Minibinder design against the XerD integrase

The target is a segment of XerD, a bacterial site-specific recombinase of the integrase family.

Target sequence: MQNFRLGELLEKMLYNEKARGISQKTLKKHHKFLKRFFEFLKKEQIYFLEDVKSKSIREFMLMKLDEGCAKTYVNSHLRSIRAYFKYCARRHI

Starting binder, an 88-residue miniprotein: MIKEFMKKYNFSKKKKKVIYKYQRKMKKIKKSGPSSPFSYLILFIDFIDTFIRVIDSDDGGGDDDDDISQIVAVLNFFPNFSSSFDDV

The site is a mostly helical face of the target, where hydrophobic residues such as I57, M61, L78 and F85 lie among the basic R58, K71, R79 and R82. The binder meets it with helices 3 and 4. All structures and outcomes here are a prediction model's reading of the interface, not laboratory results. Each mutant carries binder replacements made on the current lead, initially the starting binder, and is compared with that lead.

1. The Y40F/G61D mutant is predicted to engage the target about as strongly as the current lead. Binder Y40, in helix 3, only grazes target S54, and F40 has no lasting contact. Binder loop position 61 stays clear of the target as either residue. Neither the lost hydroxyl nor the added charge seems to matter, and the lead is unchanged.

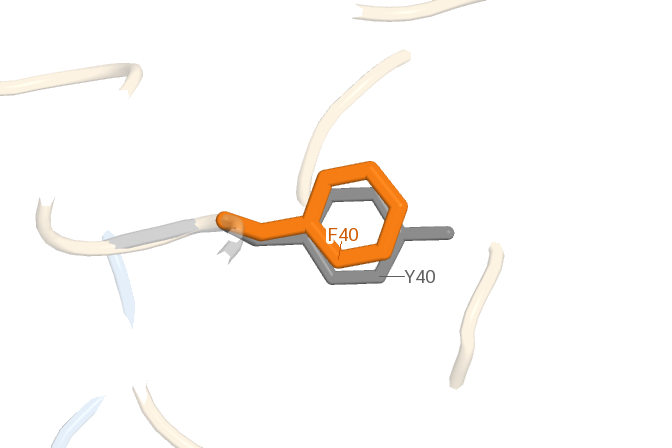
Y40F, with the old side chain gray and the new one orange; target residues, blue in the close-ups, are too distant to appear here. These views use one predicted model apiece and draw its polar contacts as dashes; a bond that most other predictions lack is treated as absent in the text.

2. The F38M/L75Y mutant's affinity probably sinks far below the current lead's. In helix 3, binder F38 rests against a hydrophobic patch of target L49, F85, C88, A89 and I93, and M38 loses the C88 and I93 contacts. In helix 4, binder Y75 keeps the leucine's contacts with target R58, M61 and L62 and adds a backbone hydrogen bond with R58. Thinner coverage of the patch or the tyrosine's bulk could be responsible.

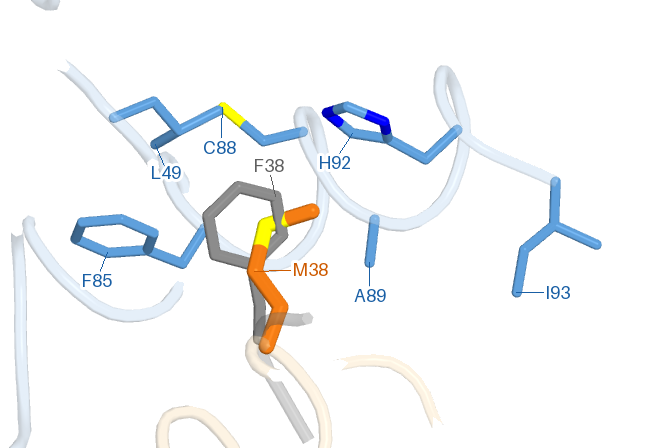
F38M beside target L49, F85, C88, A89 and I93.

3. Given D49E/P79D/S82I, the model expects improved binding. Binder D49, in helix 3, touches target N75 and pairs with target R79. The longer E49 stays against both, reaches target L78 and forms its salt bridge with target R82 instead. In helix 4, binder P79 only brushes target R58, whereas D79 forms a salt bridge with it and hydrogen bonds with target S54 and the K55 backbone. Binder N76 also gains a hydrogen bond to target R58, while binder I82 merely skims target S54. Well-placed acids should suit this basic surface, and removing a proline may steady the helix, but the credit is shared. This mutant becomes the current lead.

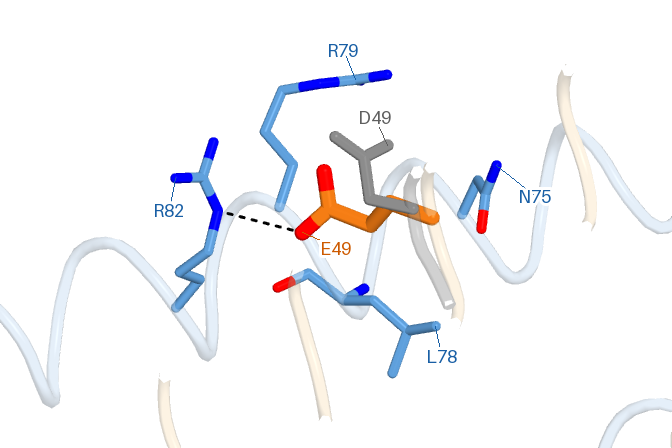
D49E among target N75, L78, R79 and R82.

4. The I48L/I52V mutant is predicted to bind about as strongly as the current lead, which stays in place. In helix 3, binder L48 keeps target M61 but loses target L78, and the shorter binder V52 keeps target K71 and N75 but loses M61. The lost hydrophobic contacts appear dispensable.

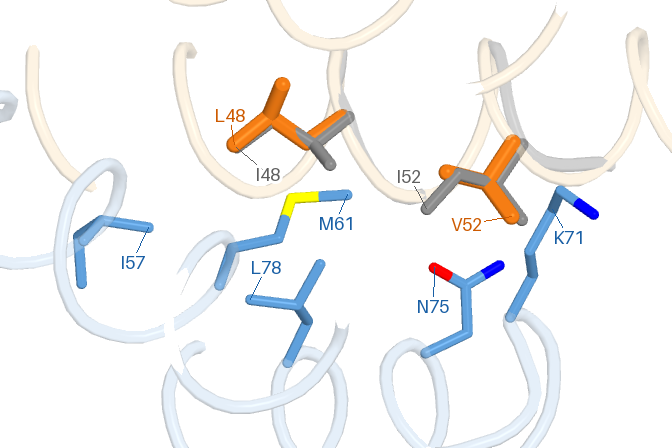
I48L and I52V near target I57, M61, K71, N75 and L78.

5. The I45G/I68G mutant's affinity probably falls below the current lead's. Binder I45, in the middle of the helix 3 face, lies against target I57, L78 and R82, and glycine hardly reaches the last two. In helix 4, binder G68 gives up the isoleucine's contact with target L65, and binder D64 loses its salt bridge to target K71. The glycines likely leave gaps and may loosen both helices.

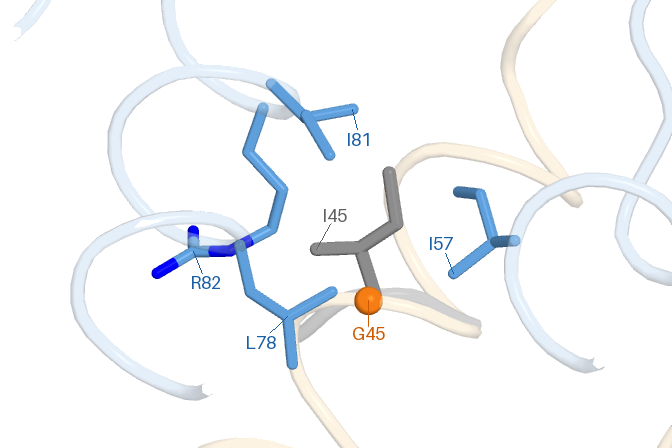
I45G facing target I57, L78, I81 and R82.

6. Given D46P/D67E/I71M, the model expects greatly diminished binding. Binder P46 sits closer against target R82 than the aspartate does, but proline lacks the amide hydrogen that helix 3 needs. In helix 4, binder D67 and I71 both lie against target K71, with D67 forming a salt bridge. Binder E67 loses contact, and binder M71 shifts to target M61. A distorted helix and a weaker hold on the lysine are both plausible causes.

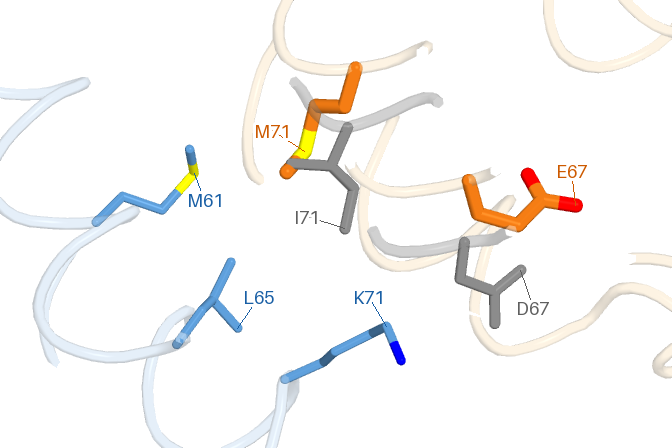
I71M and D67E near target M61, L65 and K71.

7. The F38A/D46R/I55F mutant is predicted to engage the target less strongly than the current lead. Binder A38 leaves the hydrophobic patch almost bare, just grazing target M1 and A89. Binder R46 brings a positive charge against target R82, and binder F55, further along helix 3, touches target K71 as the isoleucine does. The uncovered patch is the most visible loss, though charge repulsion may contribute.

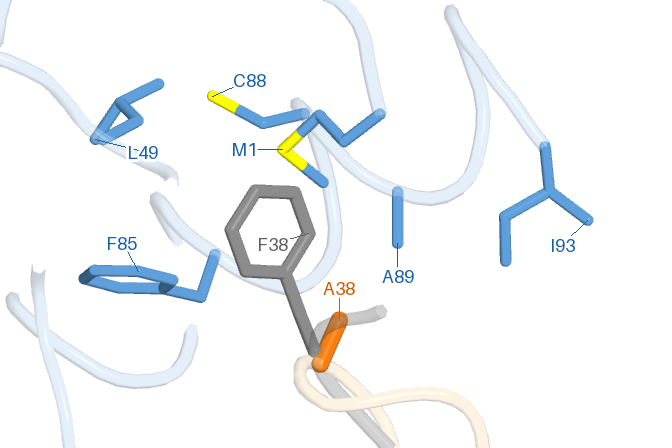
F38A beside target M1, L49, F85, C88, A89 and I93.

8. The P34K/F38V mutant's affinity probably drops below the current lead's. Binder loop position 34 has no stable target contact before or after. Binder V38 touches only target F85, leaving the rest of the patch open. Valine is probably too short to span this surface, although an effect of the loop replacement cannot be excluded.

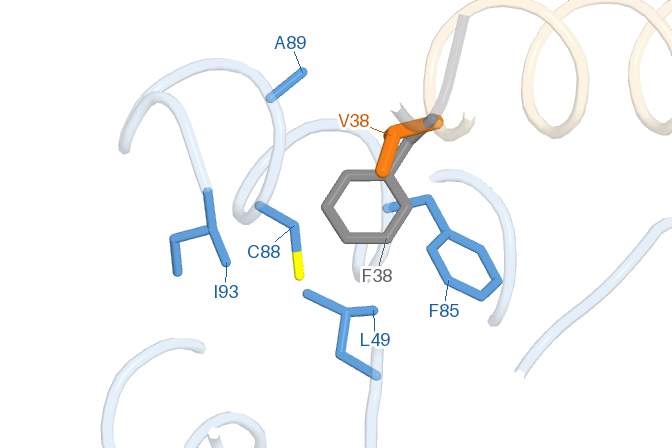
F38V facing target L49, F85, C88, A89 and I93.

9. Given F38L/L41F/N76T, the model expects much weaker binding. Binder L38 retains only target F85 and A89. One helical turn away, binder F41 keeps the leucine's contacts with target V52, K53, I57 and F85 and adds S54. Binder T76 loses the asparagine's hydrogen bond to target R58. The extra ring evidently does not make up for these losses and may itself crowd the interface.

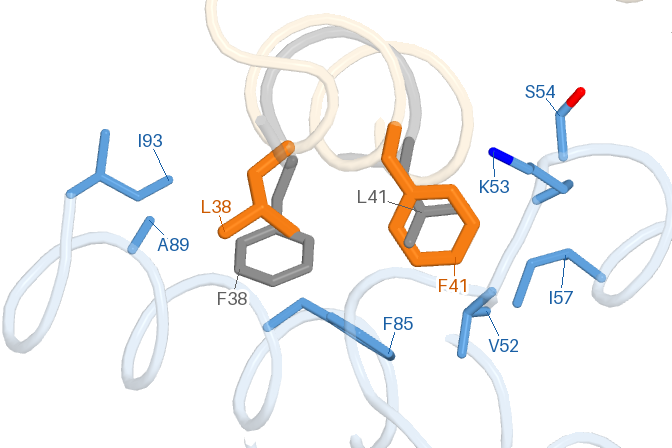
L41F and F38L with target V52, K53, S54, I57, F85, A89 and I93.

10. The K14R/P37M/L43A mutant is predicted to bind about as well as the current lead and is not kept. Binder positions 14, in helix 2, and 43, in helix 3, make no sustained target contact either way. In the loop before helix 3, binder P37 skims target I93, while M37 lies against target E50. That contact at the rim brings no apparent net benefit.

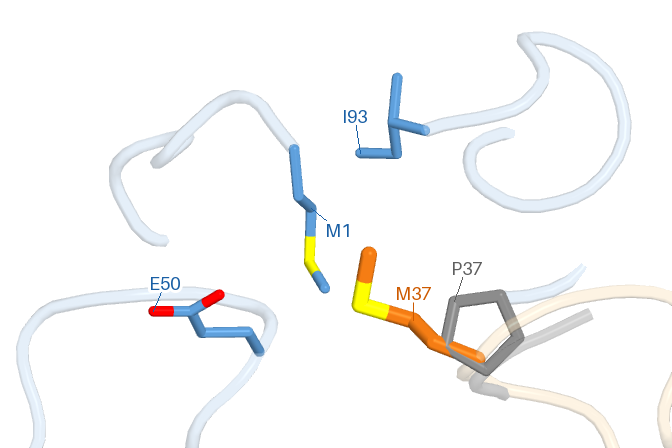
P37M near target M1, E50 and I93.

11. The L41Y/I42V/I68L mutant's affinity probably slips below the current lead's. Binder Y41 keeps the leucine's partners, adds target S54 and hydrogen bonds to the target V52 backbone. Binder V42 still meets target R82, F85 and K86, while binder L68 draws back from target L65. Elsewhere, the salt bridges from binder E49 to target R82 and from binder D64 to target K71 disappear. A larger side chain at binder position 41 may shift the helices enough to disturb distant contacts, but it is not tested alone.

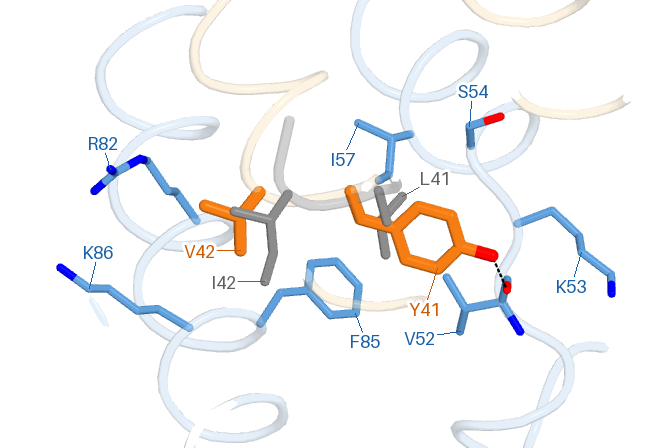
L41Y and I42V against target V52, K53, S54, I57, R82, F85 and K86.

12. Given I45L/E49Y, the model expects essentially unaltered binding, and the lead stays. Binder L45 keeps target I57, L78 and R82 and adds I81. Binder Y49 retains the backbone hydrogen bond with target N75 and the contact with target R79, but loses target L78 and the R82 salt bridge. Either that bridge is dispensable or the leucine's added contact offsets it.

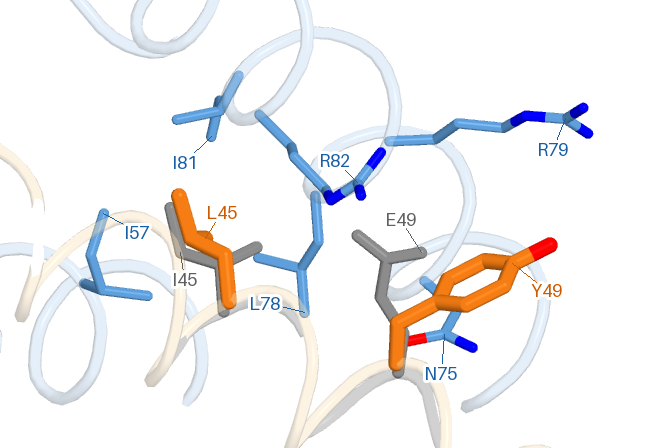
I45L and E49Y with target I57, N75, L78, R79, I81 and R82.

13. The F44L/E49D/I68V mutant is predicted to engage the target less strongly than the current lead. In helix 3, binder F44 covers target S54 and I57, but L44 reaches only the serine. Binder D49 returns to pairing with target R79 and loses target L78 and R82. Binder V68 still touches target L65. The shorter side chains at binder positions 44 and 49 may together leave too much of the site uncovered.

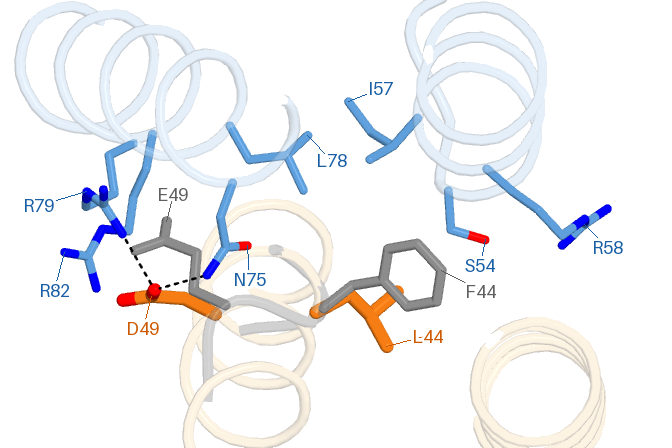
E49D and F44L near target S54, I57, R58, N75, L78, R79 and R82.

14. The I42G/F44Q/D79Q mutant's affinity probably sinks far below the current lead's. Binder G42 loses target F85 and K86 and scarcely reaches R82. Binder Q44 loses target I57 and only brushes S54. Binder Q79 keeps a hydrogen bond to target S54 but loses the one to the K55 backbone, along with the R58 salt bridge. Stripping two hydrophobic side chains from helix 3 is a likely cause, though the polar losses may add to it.

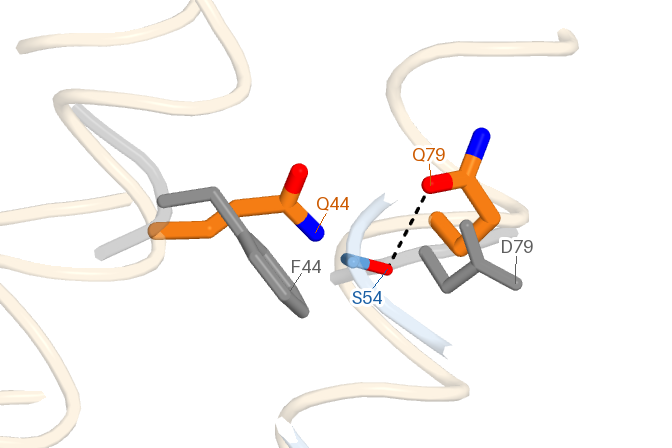
D79Q and F44Q near target S54, with the old binder laid onto the new pose.

15. Given F38M/D79L, the model expects binding to stay about the same, so the lead stands. Binder M38 here covers target F85, C88, A89 and I93, missing only L49. Binder L79 trades the aspartate's polar bonds for nonpolar contact with target S54, K55 and R58, so a charge there seems optional. Methionine's showing here casts suspicion on L75Y in mutant 2, although the two backgrounds differ.

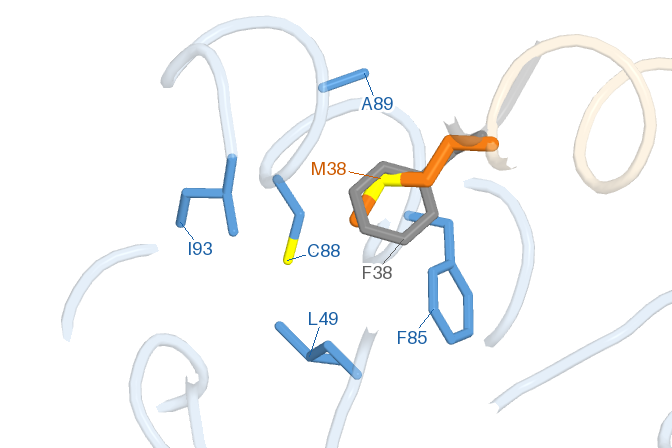
F38M against target L49, F85, C88, A89 and I93.

16. The K15Q/I48Q mutant is predicted to engage the target more strongly than the current lead. Binder position 15, in helix 2, is away from the target as either residue. Binder Q48 keeps target M61 and loses target L78, just as leucine does in mutant 4, and binder V72 regains a contact with target L62. These contacts do not explain the gain. Removing a positive charge may help against a basic target, or glutamine may suit helix 3 better. Both replacements are carried forward in the new lead.

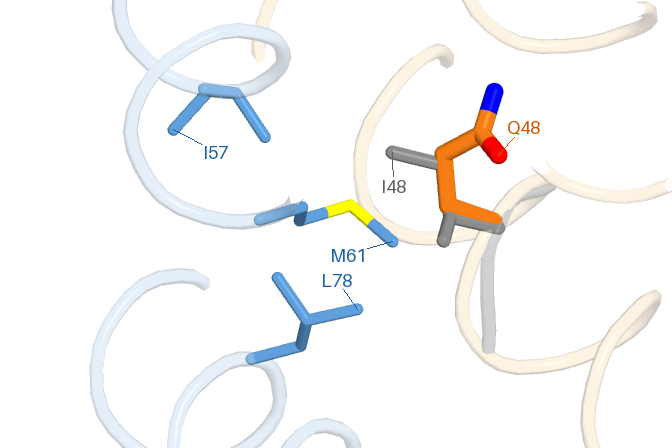
I48Q near target I57, M61 and L78.

17. The I52F/I71Y mutant's affinity probably falls far below the current lead's. Binder F52 adds target M61, L65 and V74 to the isoleucine's K71 and N75 contacts. Binder Y71 moves from target K71 to M61, and binder I55 and D67 also lose their close contact with that lysine. Two rings converging on target M61 may crowd the interface. The move away from target K71 echoes mutant 6.

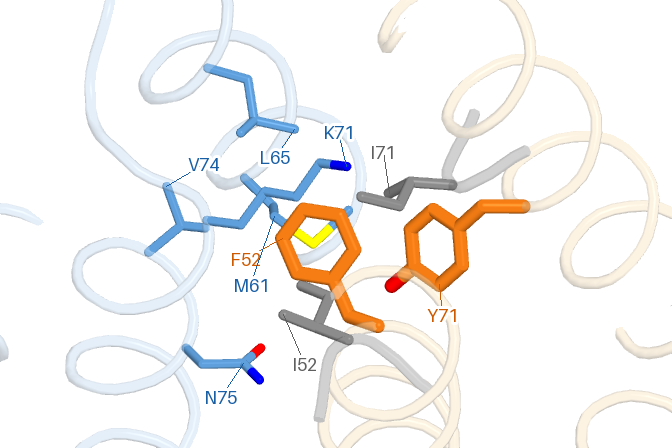
I52F and I71Y with target M61, L65, K71, V74 and N75.

18. Given D46E/I68N/S83E, the model expects sharply diminished binding. Binder D46 forms a salt bridge with target R82 in the current lead, and E46 fails to keep it. Binder position 68 is only lightly in touch with target L65 as either residue, and binder position 83, in helix 4, makes no lasting contact. Binder F44, Q48 and E49 also lose contact with target I57, M61 and N75 respectively, which suggests that helix 3 sits differently.

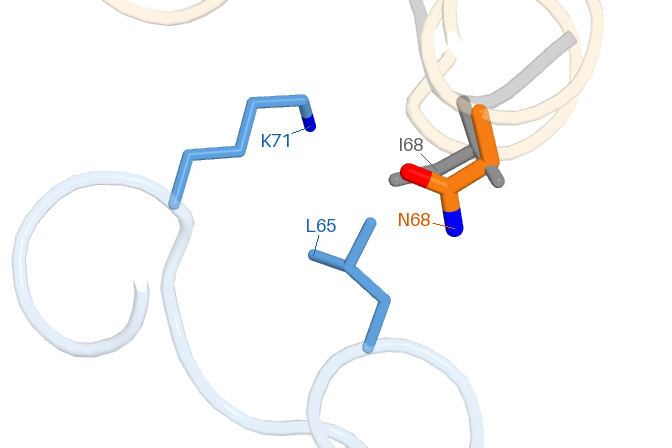
I68N near target L65 and K71.

19. The K3E/D46E/I68N mutant is predicted to bind about as strongly as the current lead and is not adopted. Binder E46 again loses the salt bridge to target R82, binder N68 just grazes target L65 and K71, and binder position 3, in helix 1, stays away from the target. Since mutant 18 shares D46E/I68N, either S83E is harmful there or K3E compensates here. Neither touches the target, so direct contacts cannot settle it.

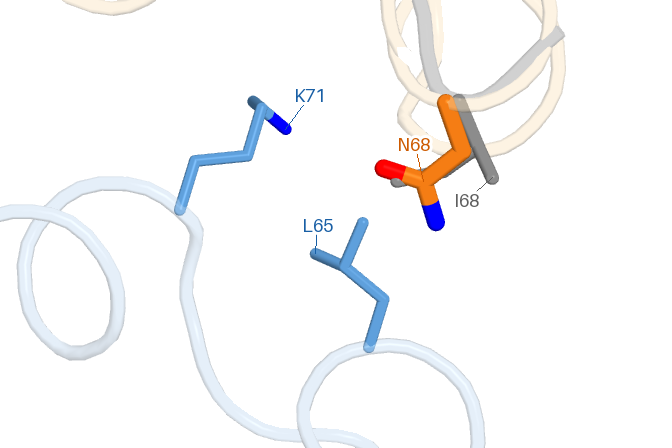
I68N beside target L65 and K71.

The best design overall is mutant 16, which carries K15Q/I48Q/D49E/P79D/S82I. It is predicted to bind far better than the starting binder, and its interface is modelled with confidence.

Final sequence: MIKEFMKKYNFSKKQKKVIYKYQRKMKKIKKSGPSSPFSYLILFIDFQETFIRVIDSDDGGGDDDDDISQIVAVLNFFDNFISSFDDV

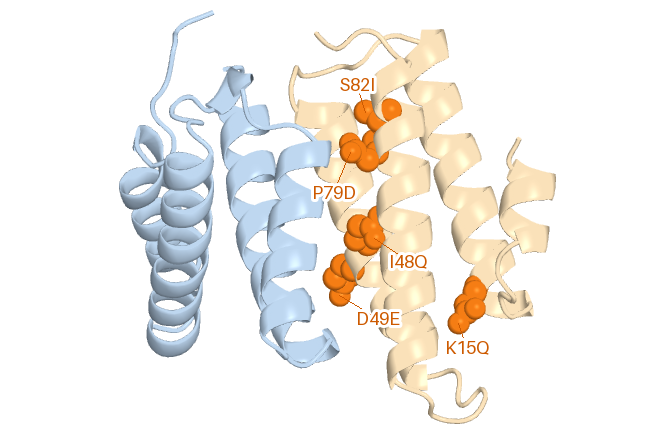
The final complex, with the target pale blue, the binder pale orange and side chains that differ from the start as orange spheres.

The predictions favor a hydrophobic stripe along binder helix 3, though every position is tested only alongside others. Binder position 38 needs a side chain long enough to span the patch around target F85, A89 and I93. Phenylalanine does this and methionine can, while mutants with alanine, valine or leucine fare worse. Binder L41, I42, F44 and I45 continue the stripe over target V52, I57, L78 and F85, with leucine tolerated at 45. Binder position 48 accepts polar glutamine.

Around that stripe, the favored design sets acids against the target's basic residues: binder D46 against target R82, binder E49 against target R79 and R82, binder D64 and D67 against target K71, and binder D79, helped by the neutral N76, against target R58. Individual salt bridges appear replaceable, since mutants with tyrosine at binder position 49 or leucine at 79 hold level. Aliphatic side chains complete the interface, with binder I52 and I71 against target K71 and binder L75 against target M61 and L62.

The predictions weigh against mutants that put glycine or proline into the binding face of the helices, shrink binder F44, move binder position 71 off target K71, or introduce aromatic rings at binder positions 41, 52, 71 or 75, even where those rings add contacts.